# Mutating a helical minibinder against a SnoaL-like protein

The target is a bacterial SnoaL-like domain-containing protein. Its site combines hydrophobic helix and strand residues with loops bearing prolines and charged side chains.

Target sequence: MTTDRNDAERIYRLWDEALGNKDLEAALALYASEASIESPLVQHLMQTREGIVRGKDALREFITLVFRTNPPQRKRFKQGFFSDGRVLTWEYPRQSPEGDQMDLVEIMEIEDGLIRRHRVYWGWYALNVLREG

Starting binder, 72 residues: NLPEMNVMLIFMRFQLRELQYLIEEAAKNIKTKEDREEYEELKKEYRELKKEYRKLRKEYRKLKAEEEKARS

Predicted structure:
């Protein structure tokens, strides 16, 4: 039985459920103890120059701030994910009918059934909106 | 606070864009009554979210202007 692909599918599903339910403990349980999250939101919401948090305490602080923003659930996007069992990735929203590029990509490196490294990339248009306020 | 409201507005824009895509795809494949009902529900969600977006954006702009005035 190959557990690596099952781990990616499980993490993909449970992470979205935790966000939708705003279940902080369920979200944190998916991360390894020394996991990291890298994202433009780290810099923006925590008002730091560095866009990365590491370790359960910092992850908790960041995810708490994210939940206050009512992040969208993936169930409405219906685009699925890609994984080789060790790396899990998916896109957030697609190009609009007007042609605006609002794409975000999330990448999770999975080790021993847990998220070890989580990176979020924002397209340039979304970054411009974030920076301008 | 203002940074959180900014991100909320951005996330609403993401949802609005995905709803537009879903509405377009649903429109291409209306074959049953259930298909028609899903299509209409998606359009209702879009209109309601757009209204909420505009309301929050107006409040955000008001608070941002007040913050800038207080710093002058």

The binder engages mainly through its first helix. Each round mutates the parent, the best design so far, and only improvements are carried forward. All structures and outcomes here come from computation, not measurement.

## Round 1: Phe14 to Met

Following Phe14 to Met, predicted affinity increases over the parent's. This first-helix position still touches target Met102 and Leu104 but exchanges Pro93 for Phe77, while binder Glu18 loses its salt bridge to target Arg94. Flexible methionine may fit this hydrophobic patch better than a rigid ring, and it is retained.

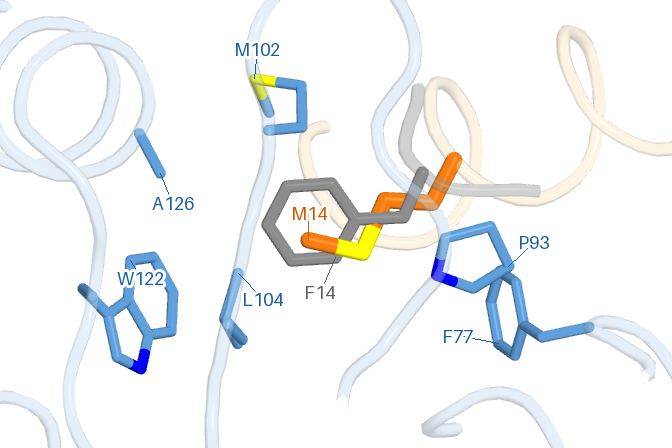
Phe14 (gray) to Met (orange), near target Phe77, Pro93, Met102 and Leu104 (blue). Only one of the repeated predictions is pictured each time, with dashes for its possible hydrogen bonds; the text follows the consensus of the predictions, so the two can differ.

## Round 2: Glu18 to Lys, Glu45 to Asp

If Glu18 becomes Lys and Glu45 becomes Asp, the parent is predicted to remain much the better binder. Both glutamates contact target Arg76, Glu45 through a salt bridge from the second helix. The variant cannot be placed reliably; repulsion between lysine and arginine is one possible cause.

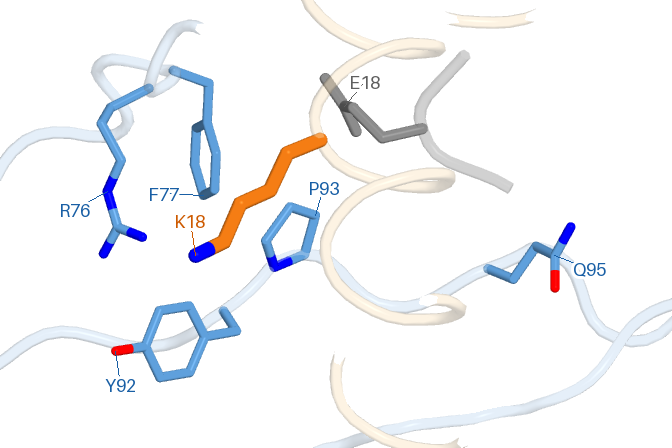
Glu18 to Lys, near target Arg76 and Phe77.

## Round 3: Arg13 to Asp, Met14 to Tyr, Gln15 to Val

The Asp13, Tyr14 and Val15 variant is modelled to bind far less strongly than the parent. Its placement is uncertain, but the mutations reverse a charge paired with target Asp100, enlarge the residue against Met102 and Leu104, and shorten the one against Pro72. Any could contribute.

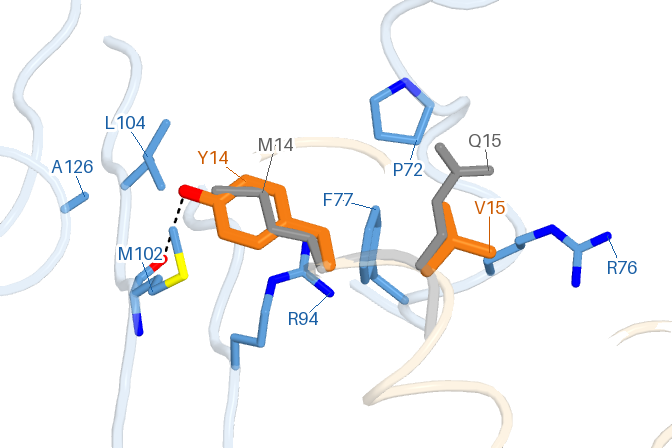
Met14 to Tyr and Gln15 to Val, near target Pro72, Met102 and Leu104.

## Round 4: Arg17 to Phe, Leu22 to Phe, Tyr60 to Ile

Predicted affinity for the Phe17, Phe22 and Ile60 variant goes down. In the parent, these positions respectively meet target Gln95, graze Lys78 and rest on Gly133. No dependable arrangement emerges for the variant, leaving the loss unexplained.

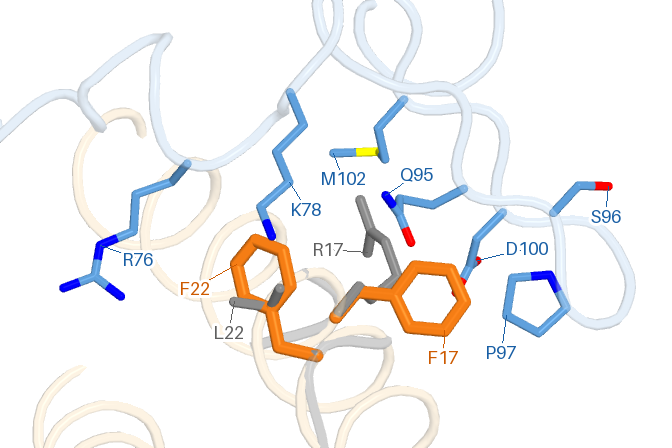
Arg17 to Phe and Leu22 to Phe, overlaid on the parent's pose near target Lys78 and Gln95.

## Round 5: Val7 to Ala

As a variant of this parent, Val7 to Ala is a much weaker predicted binder. Valine sits against target Leu41 and Thr69, and with alanine the binding mode becomes uncertain. The interface at this stage may depend on valine's two extra methyl groups.

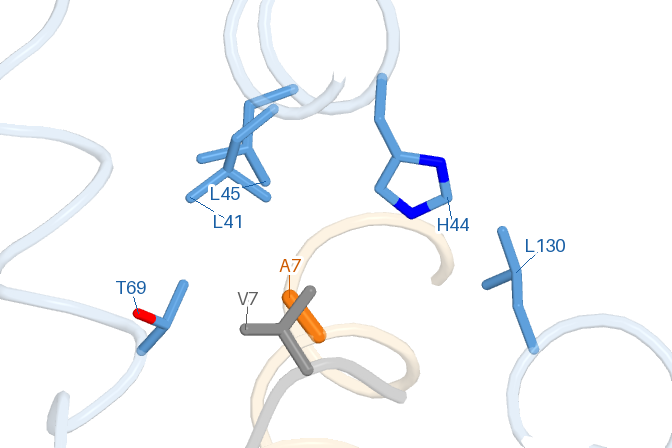
Val7 to Ala, near target Leu41, Leu45 and Thr69.

## Round 6: Glu4 to Asp, Phe11 to Tyr, Arg13 to Asp

Against the Asp4, Tyr11 and Asp13 variant, the parent holds a large advantage in predicted binding. Its Glu4 and Arg13 form salt bridges with target Arg68 and Asp100, while Phe11 lies against target Thr69, Pro71 and Pro72. Shortening, charge reversal or the added hydroxyl could disturb these contacts, but the variant's geometry is unresolved.

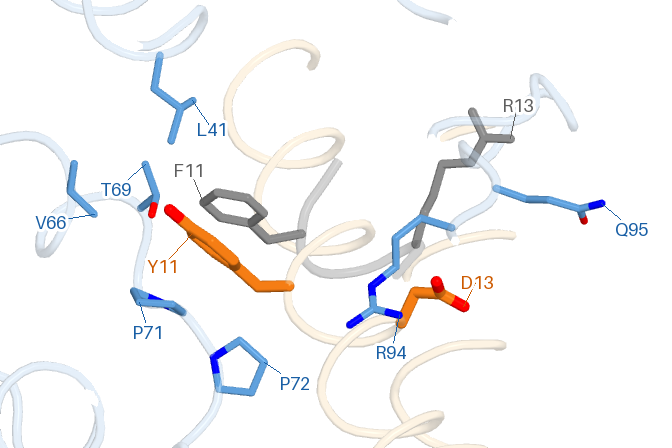
Phe11 to Tyr and Arg13 to Asp, near target Thr69, Pro71 and Arg94.

## Round 7: Met14 to Arg, Glu18 to Asp

Following Met14 to Arg and Glu18 to Asp, computed affinity decreases. No trustworthy complex results. A charge facing target Met102 and Leu104 may be costly, though the shorter acid beside target Arg76 could also matter.

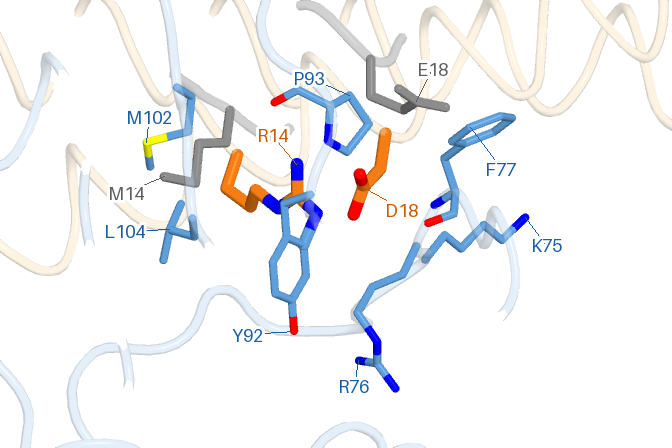
Met14 to Arg and Glu18 to Asp, near target Arg76, Met102 and Leu104.

## Round 8: Asn6 to Phe, Tyr60 to His

If Asn6 becomes Phe and Tyr60 becomes His, the parent is expected to bind better. Phenylalanine cannot reproduce asparagine's hydrogen bond to the target Leu130 backbone and instead meets Pro97, while His60 loses target Gly133. Binder Ile10 also leaves target Val129 and Leu130 for Pro97, suggesting a shift away from the target's last helix.

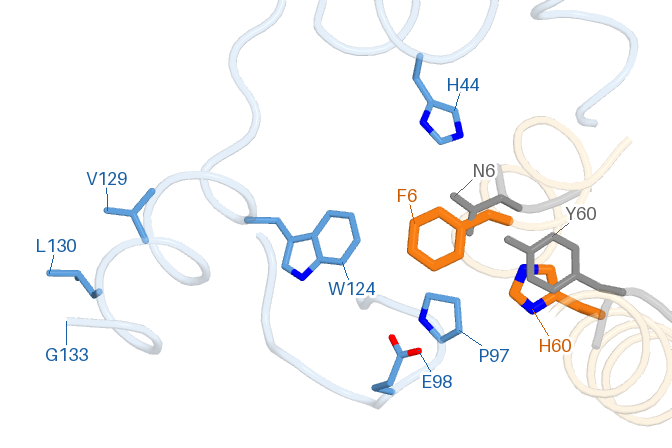
Asn6 to Phe and Tyr60 to His, with target Pro97, Leu130 and Gly133.

## Round 9: Phe11 to Leu

The Phe11 to Leu variant is predicted to bind far less strongly than the parent. Its position on the target is undetermined. Leucine is also hydrophobic, so the surface at target Thr69, Pro71 and Pro72 probably needs the ring's size and flat face.

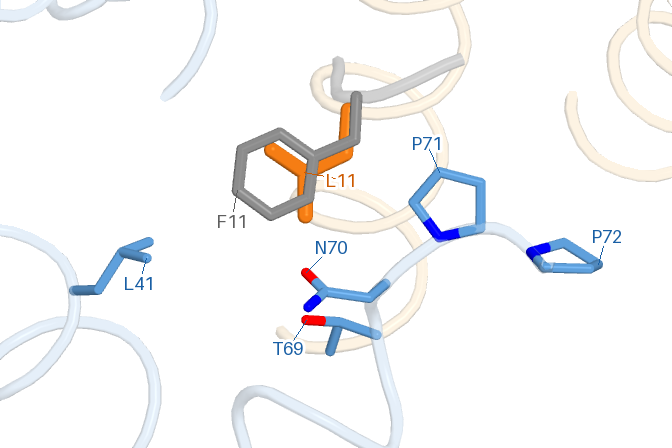
Phe11 to Leu, near target Thr69, Pro71 and Pro72.

## Round 10: Pro3 to Arg, Arg17 to Ile

Predicted affinity for the Arg3 and Ile17 variant goes up. Arg3 stays against target His44 and adds a hydrogen bond to Gln47. Position 17 trades target Gln95 for Pro93, Ser96, Asp100 and Met102, plausibly extending the hydrophobic packing. Either mutation may drive the gain, and both are kept.

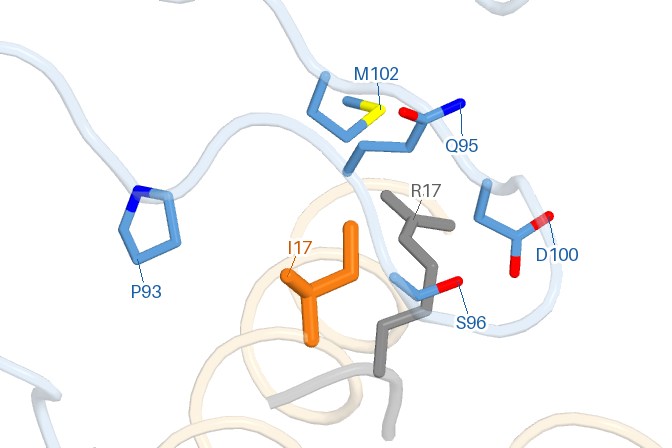
Arg17 to Ile, near target Pro93, Ser96, Asp100 and Met102.

## Round 11: Asn6 to Ser, Arg36 to Lys

The Ser6 and Lys36 variant is a stronger predicted binder than the parent. Whereas this parent's Asn6 touches target Gly133, the smaller serine hydrogen-bonds to both target His44 and the Leu130 backbone. Position 36 has no persistent target contact before or after, making serine the likelier, though unproven, cause. Both carry forward.

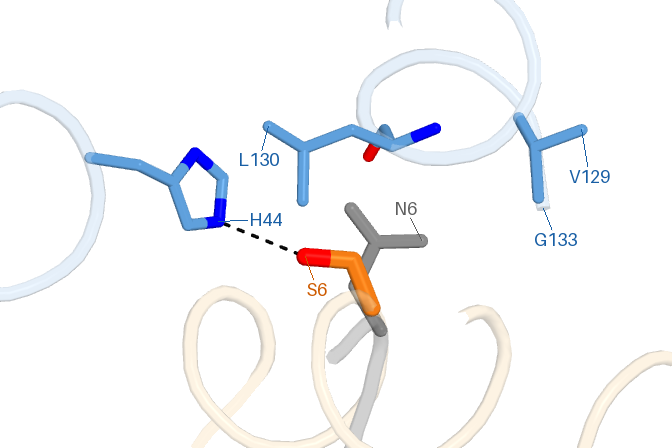
Asn6 to Ser, near target His44 and Leu130.

## Round 12: Ile10 to Phe, Glu18 to Asp

Between the Phe10 and Asp18 variant and the parent, predicted binding is roughly a tie. Position 10 keeps target Met102 and Trp122, exchanging Ala126 and Val129 for Leu104. Asp18 loses target Pro93 but preserves the Arg76 salt bridge and Phe77 backbone hydrogen bond. Gains and losses may cancel, and the parent stays.

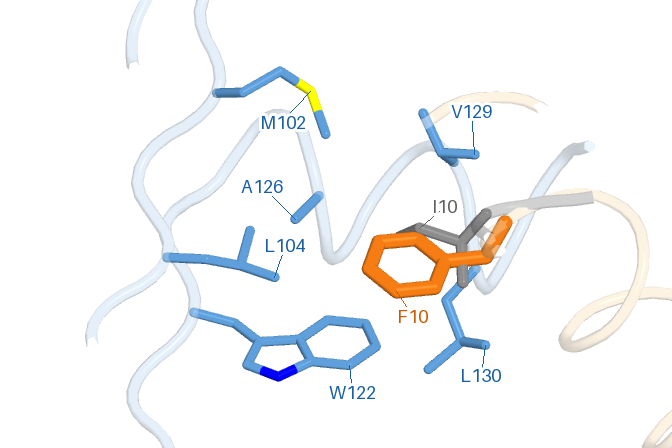
Ile10 to Phe, near target Met102, Leu104 and Trp122.

## Round 13: Leu9 to Ile, Lys50 to Gln, Arg57 to Gly

With Ile9, Gln50 and Gly57 introduced, modelled affinity decreases sharply. Positions 9 and 57 lose target Gly133, and position 50 loses its salt bridge to target Glu98. Binder Phe11 also separates from target Leu41, Val66 and Asn70. Glycine may additionally destabilize the second helix.

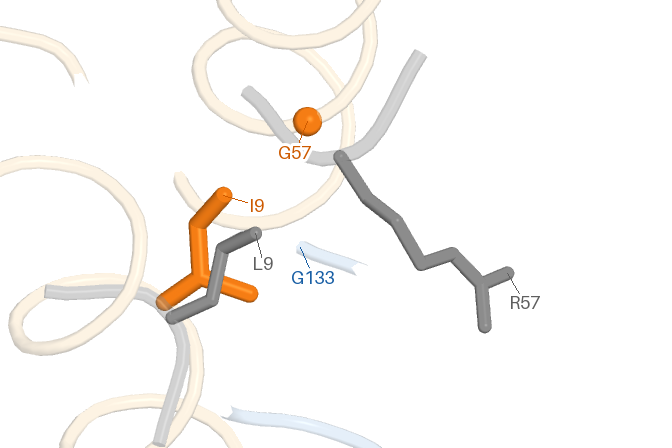
Leu9 to Ile and Arg57 to Gly, with target Gly133.

## Round 14: Met8 to Tyr, Ile17 to Val

If Met8 becomes Tyr and Ile17 becomes Val, the parent is approximately matched in predicted binding. Tyr8 extends beyond target Thr69 to Asn70 and Pro71, whereas the shorter Val17 retains only target Pro93. The effects may offset each other, and neither mutation is adopted.

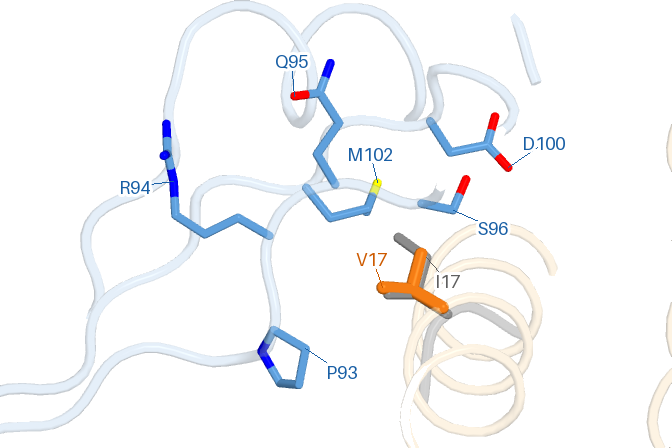
Ile17 to Val, near target Pro93, Asp100 and Met102.

## Round 15: Glu18 to Val, Arg61 to Ala

The Val18 and Ala61 variant is computed to bind much less strongly than the parent. Valine still touches target Arg76 and Phe77 but forfeits the salt bridge and backbone hydrogen bond. Alanine loses hydrogen bonds to the backbone of target Glu132 and Gly133. Either polar loss could be responsible.

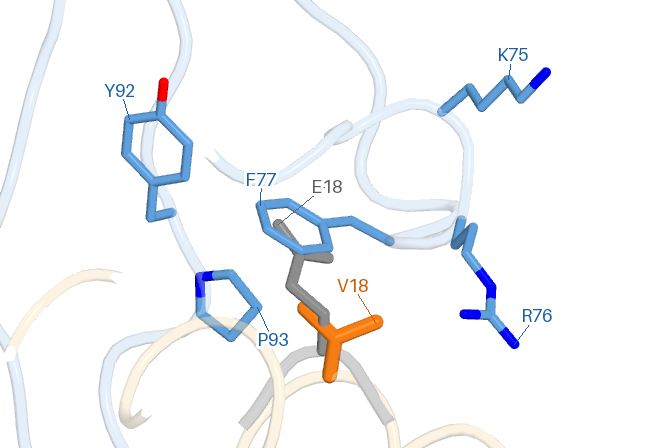
Glu18 to Val, near target Arg76 and Phe77.

## Round 16: Val7 to Ala, Ile10 to Phe, Glu18 to Asp

Predicted affinity for the Ala7, Phe10 and Asp18 variant goes up, and all three are retained. Ala7 gives up target Leu41 but keeps Leu45 and Thr69. Phe10 again reaches target Leu104, while Asp18 now preserves target Pro93 alongside its polar contacts.

Only alanine distinguishes this variant from round 12, so a mutation that is very harmful in round 5 helps here. A smaller residue may accommodate the larger Phe10 one helical turn away.

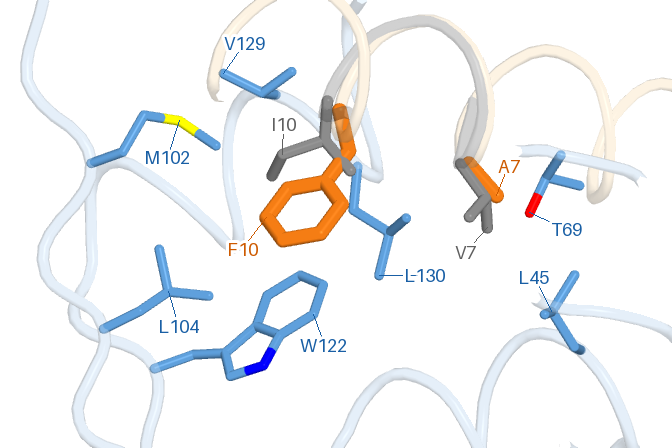
Ile10 to Phe and Val7 to Ala, near target Leu45, Thr69, Leu104 and Trp122.

## Round 17: Gln15 to Phe

As a variant of the parent, Gln15 to Phe is a weaker predicted binder. Glutamine lies against target Arg74 and Lys75 and hydrogen-bonds to the latter's backbone. Phenylalanine meets target Pro72 instead, apparently a poor exchange for that polar anchor.

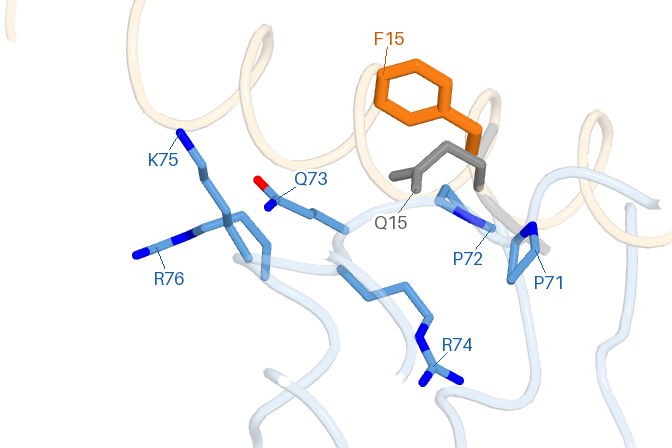
Gln15 to Phe, near target Pro72, Arg74 and Lys75.

## The resulting design

The best design comes from round 16 and is predicted to bind far better than the starting binder, with a well-defined interface. It carries Arg3, Ser6, Ala7, Phe10, Met14, Ile17, Asp18 and Lys36.

Final sequence: NLREMSAMLFFMRMQLIDLQYLIEEAAKNIKTKEDKEEYEELKKEYRELKKEYRKLRKEYRKLKAEEEKARS

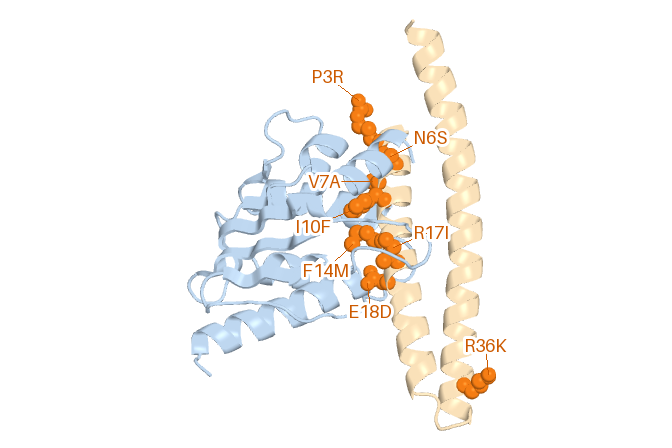
The final complex, with the target pale blue, the binder pale orange and side chains that differ from the start as orange spheres.

## What the target wants from a binder

The predictions favor a hydrophobic face on the first helix: Phe10 and Met14 against target Leu104, Phe11 against target Leu41 and Pro71, and Ile17 against target Pro93 and Met102. Sizes appear coupled, since Ala7 helps alongside Phe10 but harms an earlier design with Ile10.

Around this face, they favor polar anchors: Arg3 and Ser6 near target His44, Gln15 at the target Lys75 backbone, and Glu4, Arg13 and an acid at 18 opposite target Arg68, Asp100 and Arg76. From the second helix, Lys50 pairs with target Glu98, while Arg57 and Arg61 hold the target's C-terminus.

The predictions disfavor leucine at binder position 11 and phenylalanine at 15. Less decisively, because these mutations occur only in combinations, they also argue against tyrosine or arginine at 14, a bulky ring at 6, charge reversal at 13 or 18, and removing the second helix's basic contacts.